# Fitting a two-helix minibinder to a Naegleria ferredoxin domain

The target is a 2Fe-2S ferredoxin-type domain-containing protein from Naegleria. Every structure and binding change described here comes from a computational model, and none was observed experimentally.

Target sequence: MSQLKTVLIKTSLKTLQVPVGSNLRQVLLENDIPLYNGNTQTFNCGGRGVCGTCAVQVKSNVDGGLSNTKLMKRTLGEEIRLKLPPHDLNQDIRLACQCTVEEDIEVQKFDGVCGHKYEKKVW

Starting design, 64 residues: QNFEDLSKEEILEIYKIYYIEIEEFLDNFLEKGKELDEETLKEIIEYAILNVQTFKEIIRELNQ

Structure prediction before any mutation:
């Protein structure tokens, strides 16, 4: 039943409608959103949560409030990876490969091989 | 399982696994380094340096 319901993923490039429970990395790639910067599109860990190159900013977009209350249980691996350079947890950073989308969200990609140059948006 | 529930030994073992996995990730860039643009290569080198420094500090702190 949950896979018959959909949620919205807003990006500056387009808004996606995807099934509840979708893997964020998978749906961004399937919809031609350039998740990886530069050569990391070719050279990444394939969604294992270890390299950090799929990092994006994620905020909840439910009922006009931007929060992370429903989406945001990190896997243990994501939690550990995001404590390592070059990520900054104060920037609402998630590893897209470790995100299960359960609600409407807004997603943003920053510059840098790990999306970690928070002063410069790529999308 | 929450990160806060882990013992010192469990945390150390997880960081050792991440070191190995990050090293394997970096090996792909070393193998293909001459096919990468200069800016990407510079960023990956910085990534490697920062992570190695961080792992050294983590290991030092946990062994105290």
């Amino acid at each position: 039943m949950s896979q018959l319901k959909t949620v919205l993923i807003k990006t500056s490039l387009k808004t996606l409608q995807v099934p509840v429970g979708s893997n964020l990395r998978q749906v961004l790639l399937e919809n031609d959103i350039p998740l990886y910067n530069g050569n990391t599109q070719t050279f990444n860990c394939g969604g294992r949560g270890v390299c950090g190159t799929c990092a994006v900013q994620v905020k909840s977009n439910v009922d006009g409030g931007l929060s992370n209350t429903k989406l945001m249980k990190r896997t243990l691996g994501e939690e550990i990876r995001l404590k390592l350079p070059p990520h900054d947890l104060n920037q609402d950073i998630r590893l897209a490969c470790q995100c299960t989308v359960e609600e409407d969200i807004e997603v943003q990609k920053f510059d840098g091989v790990c999306g970690h140059k928070y002063e410069k948006k790529v999308w | 399982q929450n990160f806060e529930d882990l013992s010192k030994e469990e945390i150390l073992e997880i960081y050792k696994i991440y070191y190995i996995e990050i090293e394997e990730f970096l090996d792909n860039f070393l193998e293909k380094g001459k096919e990468l643009d200069e800016e990407t290569l510079k960023e990956i080198i910085e990534y490697a340096i920062l992570n190695v420094q961080t792992f050294k500090e983590i290991i030092r702190e946990l062994n105290q």

The binder's opening loop and helix 1 cover a hydrophobic patch formed by the target's Leu76, Ile80 and Leu84. Helix 1 then runs past the target's Val50 toward its Phe43. Helix 2 returns along the target's Val113, Pro86 and Pro85. Salt bridges join binder Glu21 to target Arg48, and binder Glu43 to target Lys117.

Each step mutates the incumbent, the best design so far, and is compared with it. Mutations always refer to the binder.

## The opening loop and the target's prolines

Step 1. What does Phe3Ile/Ile44Val/Leu50Met do?

Prediction: It diminishes binding. In the incumbent, Phe3 rests on target Leu76, Ile80 and Lys83, Ile44 grazes target Val113, and Leu50 meets target Pro85. All three stay hydrophobic, but the variant cannot be placed reliably, so the cause is unclear.

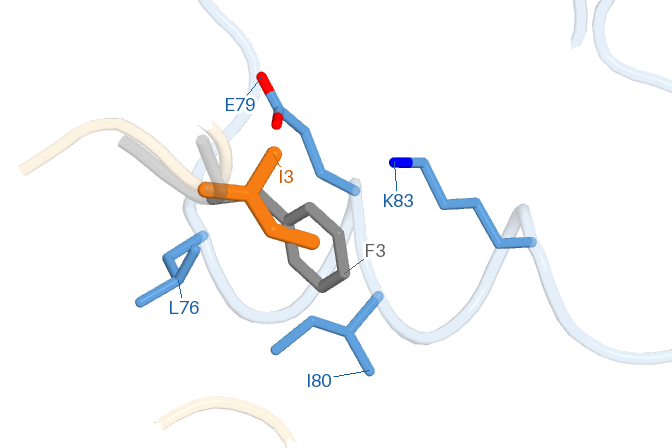
Phe3Ile near target Leu76, Glu79, Ile80 and Lys83, with the old side chain gray, the new one orange and target residues blue. These views use one predicted model apiece and draw its polar contacts as dashes; the text counts only contacts that most of the models share.

Step 2. How does Asn51Gln fare on helix 2?

Prediction: The effect is strongly negative. The binder's Asn51 hydrogen-bonds to the backbone of target Pro85. Glutamine carries the same amide one carbon farther out, which may spoil that geometry here, though the variant's position is uncertain.

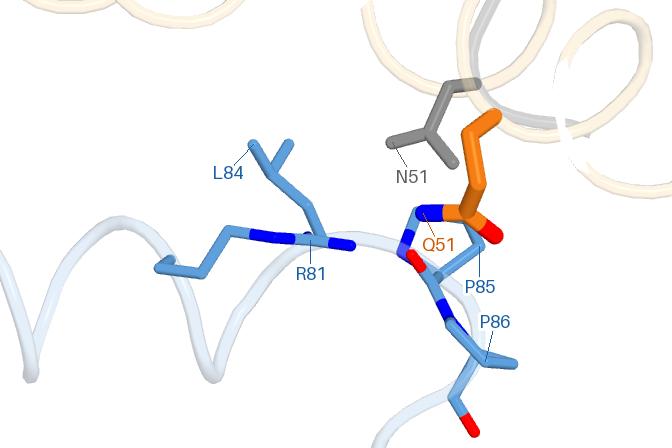
Asn51Gln laid onto the earlier design's pose, beside target Arg81, Leu84, Pro85 and Pro86.

Step 3. What about Leu6Met/Leu50Lys/Thr54Met?

Prediction: It is very harmful. Binder Leu6 covers target Leu76, while Leu50 and Thr54 share target Pro85. A charged lysine may be a poor neighbor for the nonpolar proline ring, but no dependable structure emerges to test that idea.

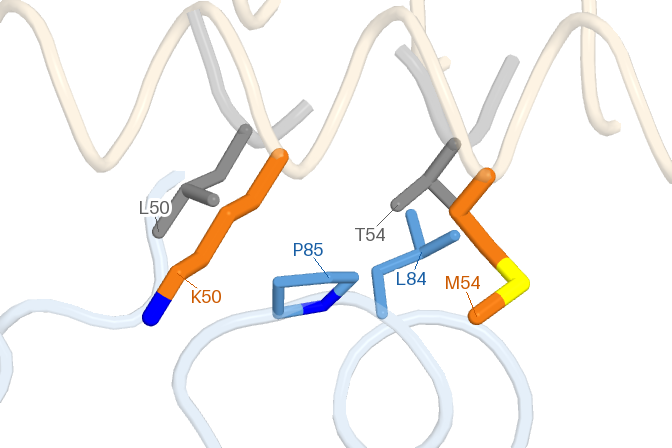
Thr54Met and Leu50Lys beside target Leu84 and Pro85.

## Helix 1 and the center of the interface

Step 4. What happens with Tyr18Met/Phe25Met/Leu26Ile/Glu43Asp?

Prediction: Binding gets a boost, and this becomes the incumbent. Met18 keeps the tyrosine's contacts with target Val50, Ile80 and Arg81 but gives up a hydrogen bond to the backbone of target Gly77. Met25 still meets target Asn44 and Cys51, trading Thr53 for Phe43 and Cys45. Asp43 retains the salt bridge to target Lys117 but loses a hydrogen bond to the Val113 backbone.

Binder Ile26, Ile44 and Tyr47 also close in on target Phe43, and binder Ile22 reaches target Val50. Flexible methionines may let the helices settle around these side chains, although no single mutation can take the credit.

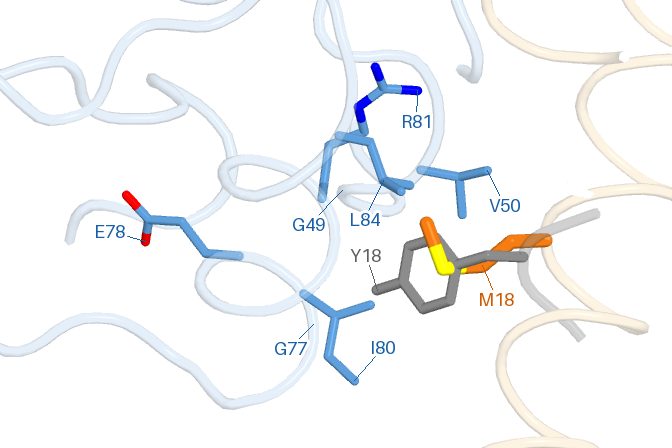
Tyr18Met among target Val50, Gly77, Ile80, Arg81 and Leu84.

Step 5. How does Asn51Gln fare in this background?

Prediction: It is far superior by the score and is carried forward. After step 4, binder Asn51 hydrogen-bonds to target Arg81 instead of Pro85. Gln51 keeps that bond, and binder Leu50 gains contact with target Pro86. The longer amide plausibly suits the new arrangement. The mutation is the same as in step 2, so its value depends on its surroundings.

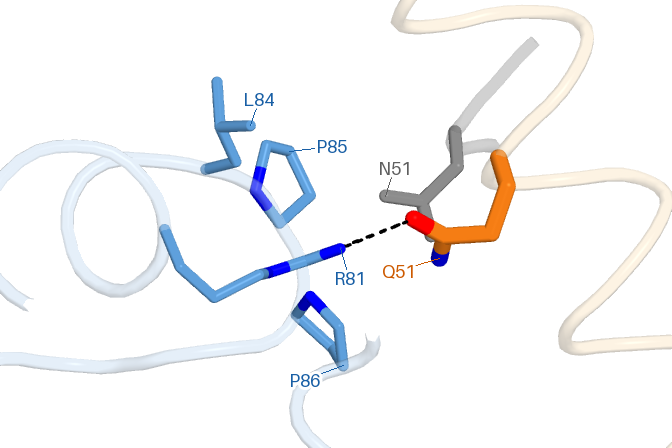
Asn51Gln beside target Arg81, Leu84, Pro85 and Pro86.

## The loops and their neighboring helices

Step 6. What is the effect of Leu36Pro/Ile44Val/Leu50Met?

Prediction: Strongly negative. The incumbent's Leu36 touches target Thr40, Ile44 touches target Phe43, and Leu50 spans target Pro85 and Pro86. Proline could distort the loop between the helices, but the variant's placement is too uncertain to tell.

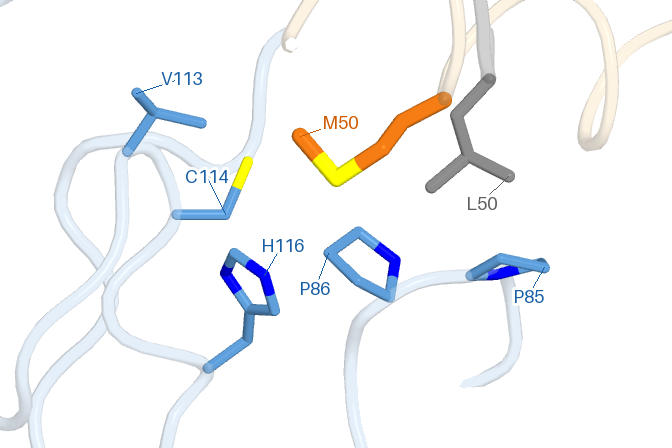
Leu50Met near target Pro85, Pro86, Val113, Cys114 and His116.

Step 7. Where does Phe3Tyr/Asp43Glu/Gln51Glu land?

Prediction: Far below the incumbent by the score, with no trustworthy binding arrangement. It adds a hydroxyl near target Ile80 and Lys83, lengthens the acid beside target Val113, and puts a charge on the partner of target Arg81. Their effects cannot be separated.

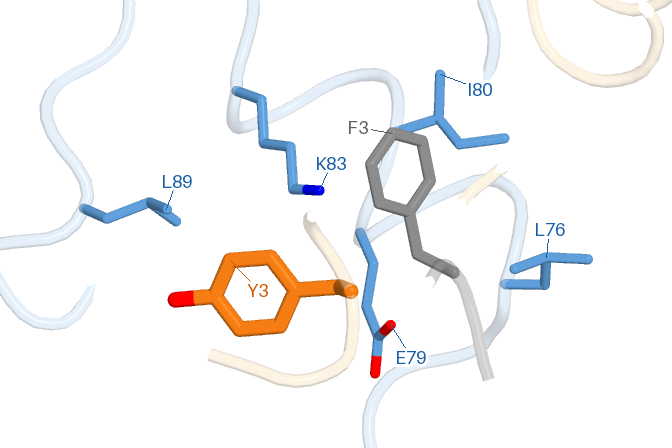
Phe3Tyr near target Leu76, Glu79, Ile80 and Lys83.

Step 8. What follows from Tyr15Ile/Asp27Lys/Leu36Pro/Asp37Ser?

Prediction: Binding is greatly diminished. Ile15 still reaches target Ile80 and Leu84, and position 27 stays clear of the target. Pro36 and Ser37, however, lose their predecessors' contacts with target Thr40 and Asn39, and binder Leu50 leaves target Pro85. A reshaped connecting loop may have shifted helix 2.

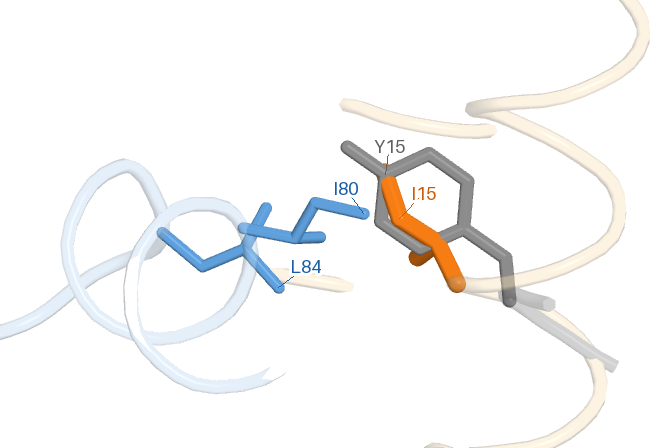
Tyr15Ile against target Ile80 and Leu84.

## Around the target's Ile80 and Arg81

Step 9. What does Ile14Thr do on its own?

Prediction: It is very harmful. Thr14 still touches target Ile80, but binder Tyr15 and Met18 both lose that residue, and binder Glu21 loses target Val50. A new salt bridge from binder Glu46 to target Lys117 does not compensate. The larger, nonpolar isoleucine seems to keep helix 1 seated.

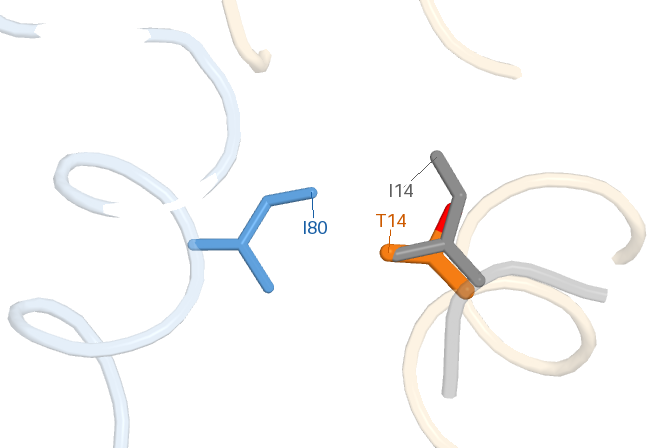
Ile14Thr against target Ile80.

Step 10. How about Tyr15Ile/Leu36Thr/Tyr47Leu/Phe55Trp?

Prediction: It is far inferior by the score and has no well-defined position. Binder Tyr47 contacts target Phe43, Val113 and Cys114 and hydrogen-bonds to the backbone of target Cys51, a bond leucine's side chain cannot make. That is one possible cause. The swaps at 15 and 55 also alter the cover over target Leu84, and Thr36 replaces the leucine on target Thr40.

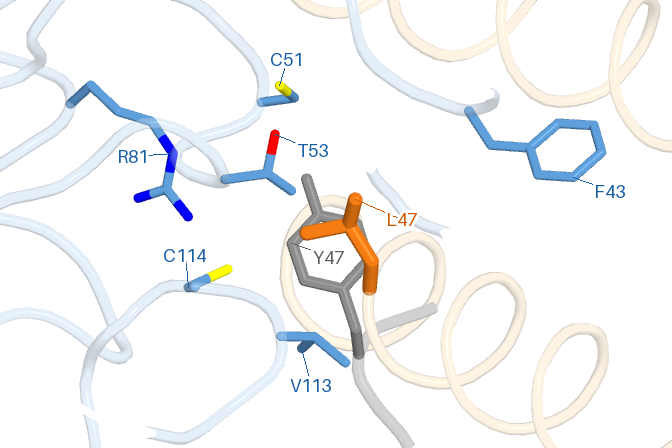
Tyr47Leu among target Phe43, Cys51, Arg81, Val113 and Cys114.

Step 11. And Gln51Glu alone?

Prediction: The effect is negative. Glu51 turns the hydrogen bond with target Arg81 into a salt bridge, but binder Met18 moves off target Ile80 and Arg81 and onto Leu84. The charge pair may not repay the disturbed packing or the cost of shielding a carboxylate from water.

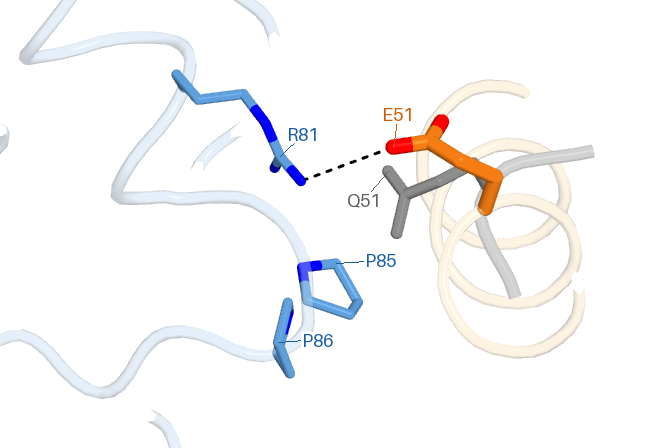
Gln51Glu beside target Arg81, Pro85 and Pro86.

Step 12. What comes of Met18Trp/Ile22Val/Thr40Asn/Asp43Ser?

Prediction: A large drop in binding, with no credible model of the complex. Tryptophan may crowd the space among target Val50, Ile80 and Arg81, while valine offers target Val50 less surface. Binder Thr40, which hydrogen-bonds to target Asn39, is also replaced, as is the acid beside target Val113.

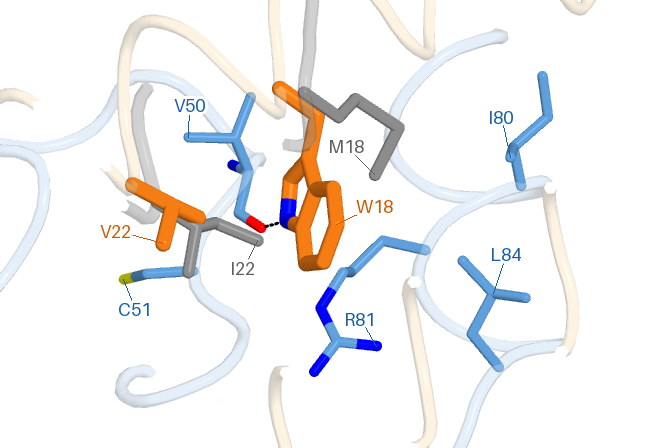
Met18Trp and Ile22Val near target Val50, Cys51, Ile80, Arg81 and Leu84.

## The rim of the interface

Step 13. How does Leu6Tyr/Glu21Asp/Asp37Leu/Leu50Lys compare?

Prediction: It is much inferior by the score, and its placement is unresolved. Asp21 may be too short for the salt bridge to target Arg48, and Lys50 again puts charge by the target's prolines. The residues touching target Leu76 and Asn39 change too, so the blame is uncertain.

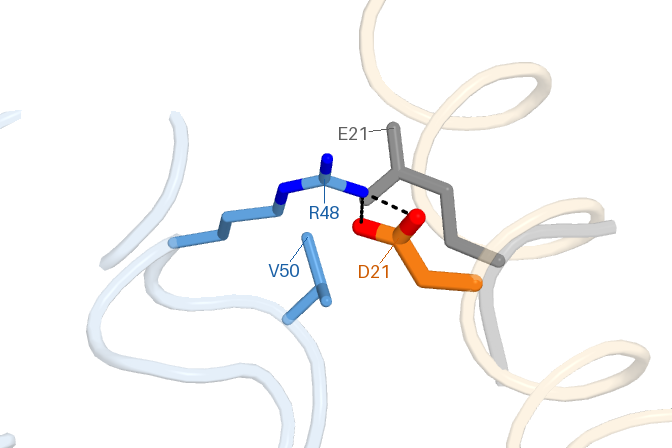
Glu21Asp beside target Arg48 and Val50.

Step 14. What does Phe3Leu/Leu50Phe/Gln51Asn/Thr54Ala bring?

Prediction: A strongly negative effect. Leu3 preserves contact with target Ile80 and Lys83. Phe50 keeps target Pro86 but trades Pro85 for Val113 and His116, and Ala54 moves from target Pro85 to Leu84. Asn51 loses the bond to target Arg81. Together these changes suggest that helix 2 has slipped.

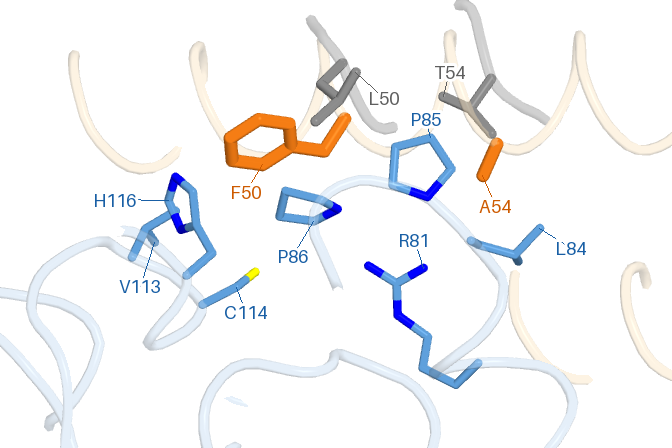
Leu50Phe and Thr54Ala near target Leu84, Pro85, Pro86, Val113 and His116.

Step 15. What about Phe3Ile/Ile11Leu/Glu35Asn?

Prediction: It is helpful and becomes the incumbent. Ile3 touches target Leu76 and Glu79 as well as the phenylalanine's partners, Ile80 and Lys83. Leu11 makes no lasting contact, and Asn35 loses a backbone hydrogen bond to target Asn39. The broader fit of Ile3 is a plausible explanation, but it is never tested alone, and it was also part of the inferior variant in step 1.

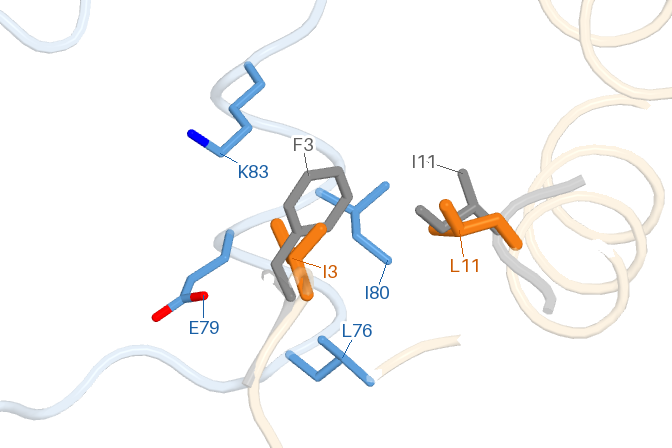
Phe3Ile and Ile11Leu, with target Leu76, Glu79, Ile80 and Lys83.

## Around the target's Phe43 and Cys51

Step 16. What is the result of Leu6Ala/Met25Gln/Lys34Leu/Glu39Leu?

Prediction: Binding falls sharply, and the model cannot settle on an arrangement. Binder Lys34 and Glu39 only brush the target. Likelier causes are Ala6, which offers less cover for target Leu76, and Gln25, which puts a polar amide where methionine meets target Phe43, Asn44 and Cys51.

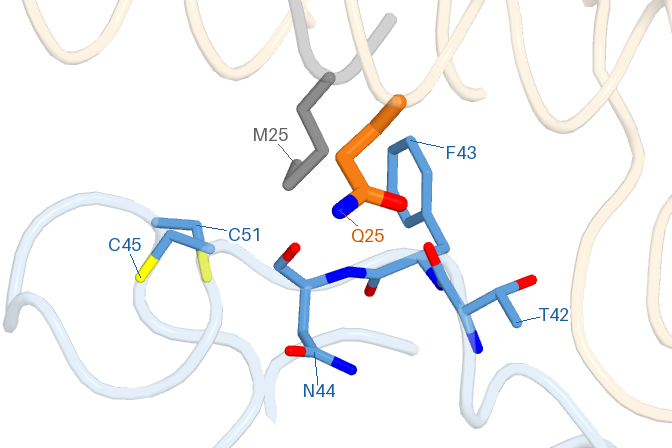
Met25Gln laid onto the earlier design's pose, near target Phe43, Asn44, Cys45 and Cys51.

Step 17. How does Ile22Val/Asp43Glu/Ile44Leu/Ile58Phe do?

Prediction: It is very harmful, though the first three swaps are chemically mild. They alter the partners of target Val50, Lys117 and Phe43, while Phe58 adds bulk near target Leu84. Without a reliable structure, the contacts cannot explain the loss.

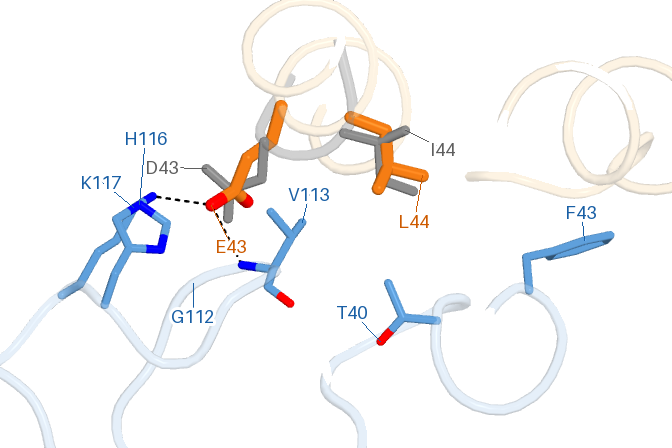
Asp43Glu and Ile44Leu near target Phe43, Val113 and Lys117.

Step 18. What happens with Leu6Ile/Met18Asp/Tyr47His/Gln51Tyr?

Prediction: The effect is strongly negative, and the variant's position is doubtful. Asp18 brings charge toward target Val50 and Ile80, and Ile6 reshapes the contact with target Leu76. His47 may fall short of the target's Cys51 backbone. Tyr51 removes an amide that now bonds to both target Arg81 and the Pro85 backbone. Any of these could contribute.

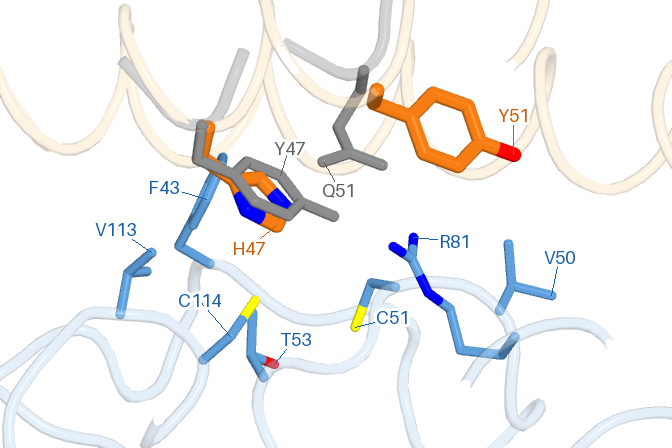
Tyr47His and Gln51Tyr laid onto the earlier design's pose, near target Phe43, Cys51, Arg81 and Val113.

Step 19. What does Asn2His/Ile44Val/Leu50Met do?

Prediction: It is harmless, about level with the incumbent, which stays. His2 only skims the target. Val44 keeps target Phe43 and Met50 keeps both target prolines, though binder Asp43 loses its salt bridge. The same pair at 44 and 50 appeared in steps 1 and 6, so those losses probably involve the accompanying mutations or the earlier backgrounds.

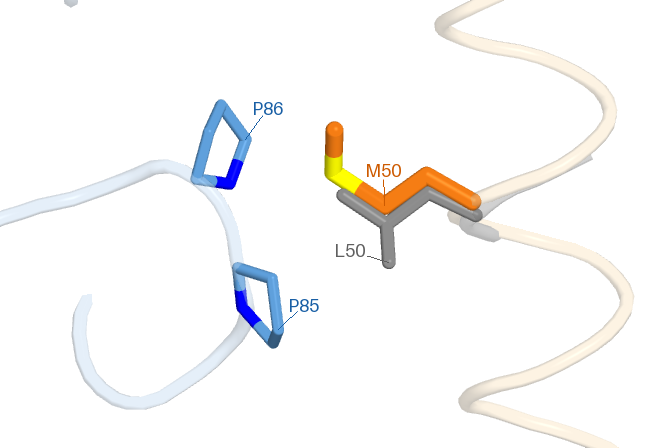
Leu50Met against target Pro85 and Pro86.

## What this target wants from a binder

The best design comes from step 15 and carries Phe3Ile/Ile11Leu/Tyr18Met/Phe25Met/Leu26Ile/Glu35Asn/Glu43Asp/Asn51Gln. It is far superior to the start by the score, and its interface is modelled with confidence.

Final design: QNIEDLSKEELLEIYKIMYIEIEEMIDNFLEKGKNLDEETLKDIIEYAILQVQTFKEIIRELNQ

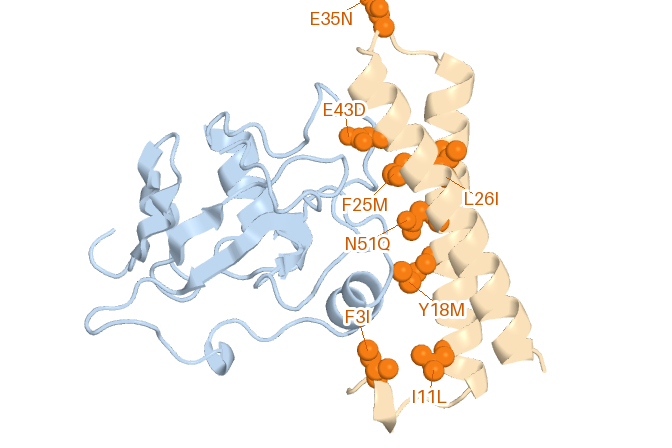
The whole final complex, with the target pale blue, the binder pale orange and the side chains that differ from the start as orange spheres.

The predictions favor continuous hydrophobic cover. Binder Ile3, Leu6, Ile14, Tyr15 and Phe55 cover the target's Leu76, Ile80 and Leu84 patch. Flexible Met18 and branched Ile22 meet target Val50, while Met25, Ile26, Phe29 and Ile44 surround target Phe43. Leucine or methionine at binder position 50 suits the target's prolines, alongside Thr54.

A few polar groups complete the favored interface. Binder Tyr47 reaches the backbone of target Cys51, and binder Glu21 and Asp43 pair with target Arg48 and Lys117. At binder position 51, the predictions prefer neutral glutamine facing target Arg81, but only once the mutations of step 4 are in place.

The clearest things to avoid are threonine at binder position 14 and glutamate at 51, each predicted to be harmful alone. Proline at 36, lysine at 50, and tryptophan or aspartate at 18 appear only in combinations predicted to diminish binding greatly, so they are suspect, though none was tested by itself.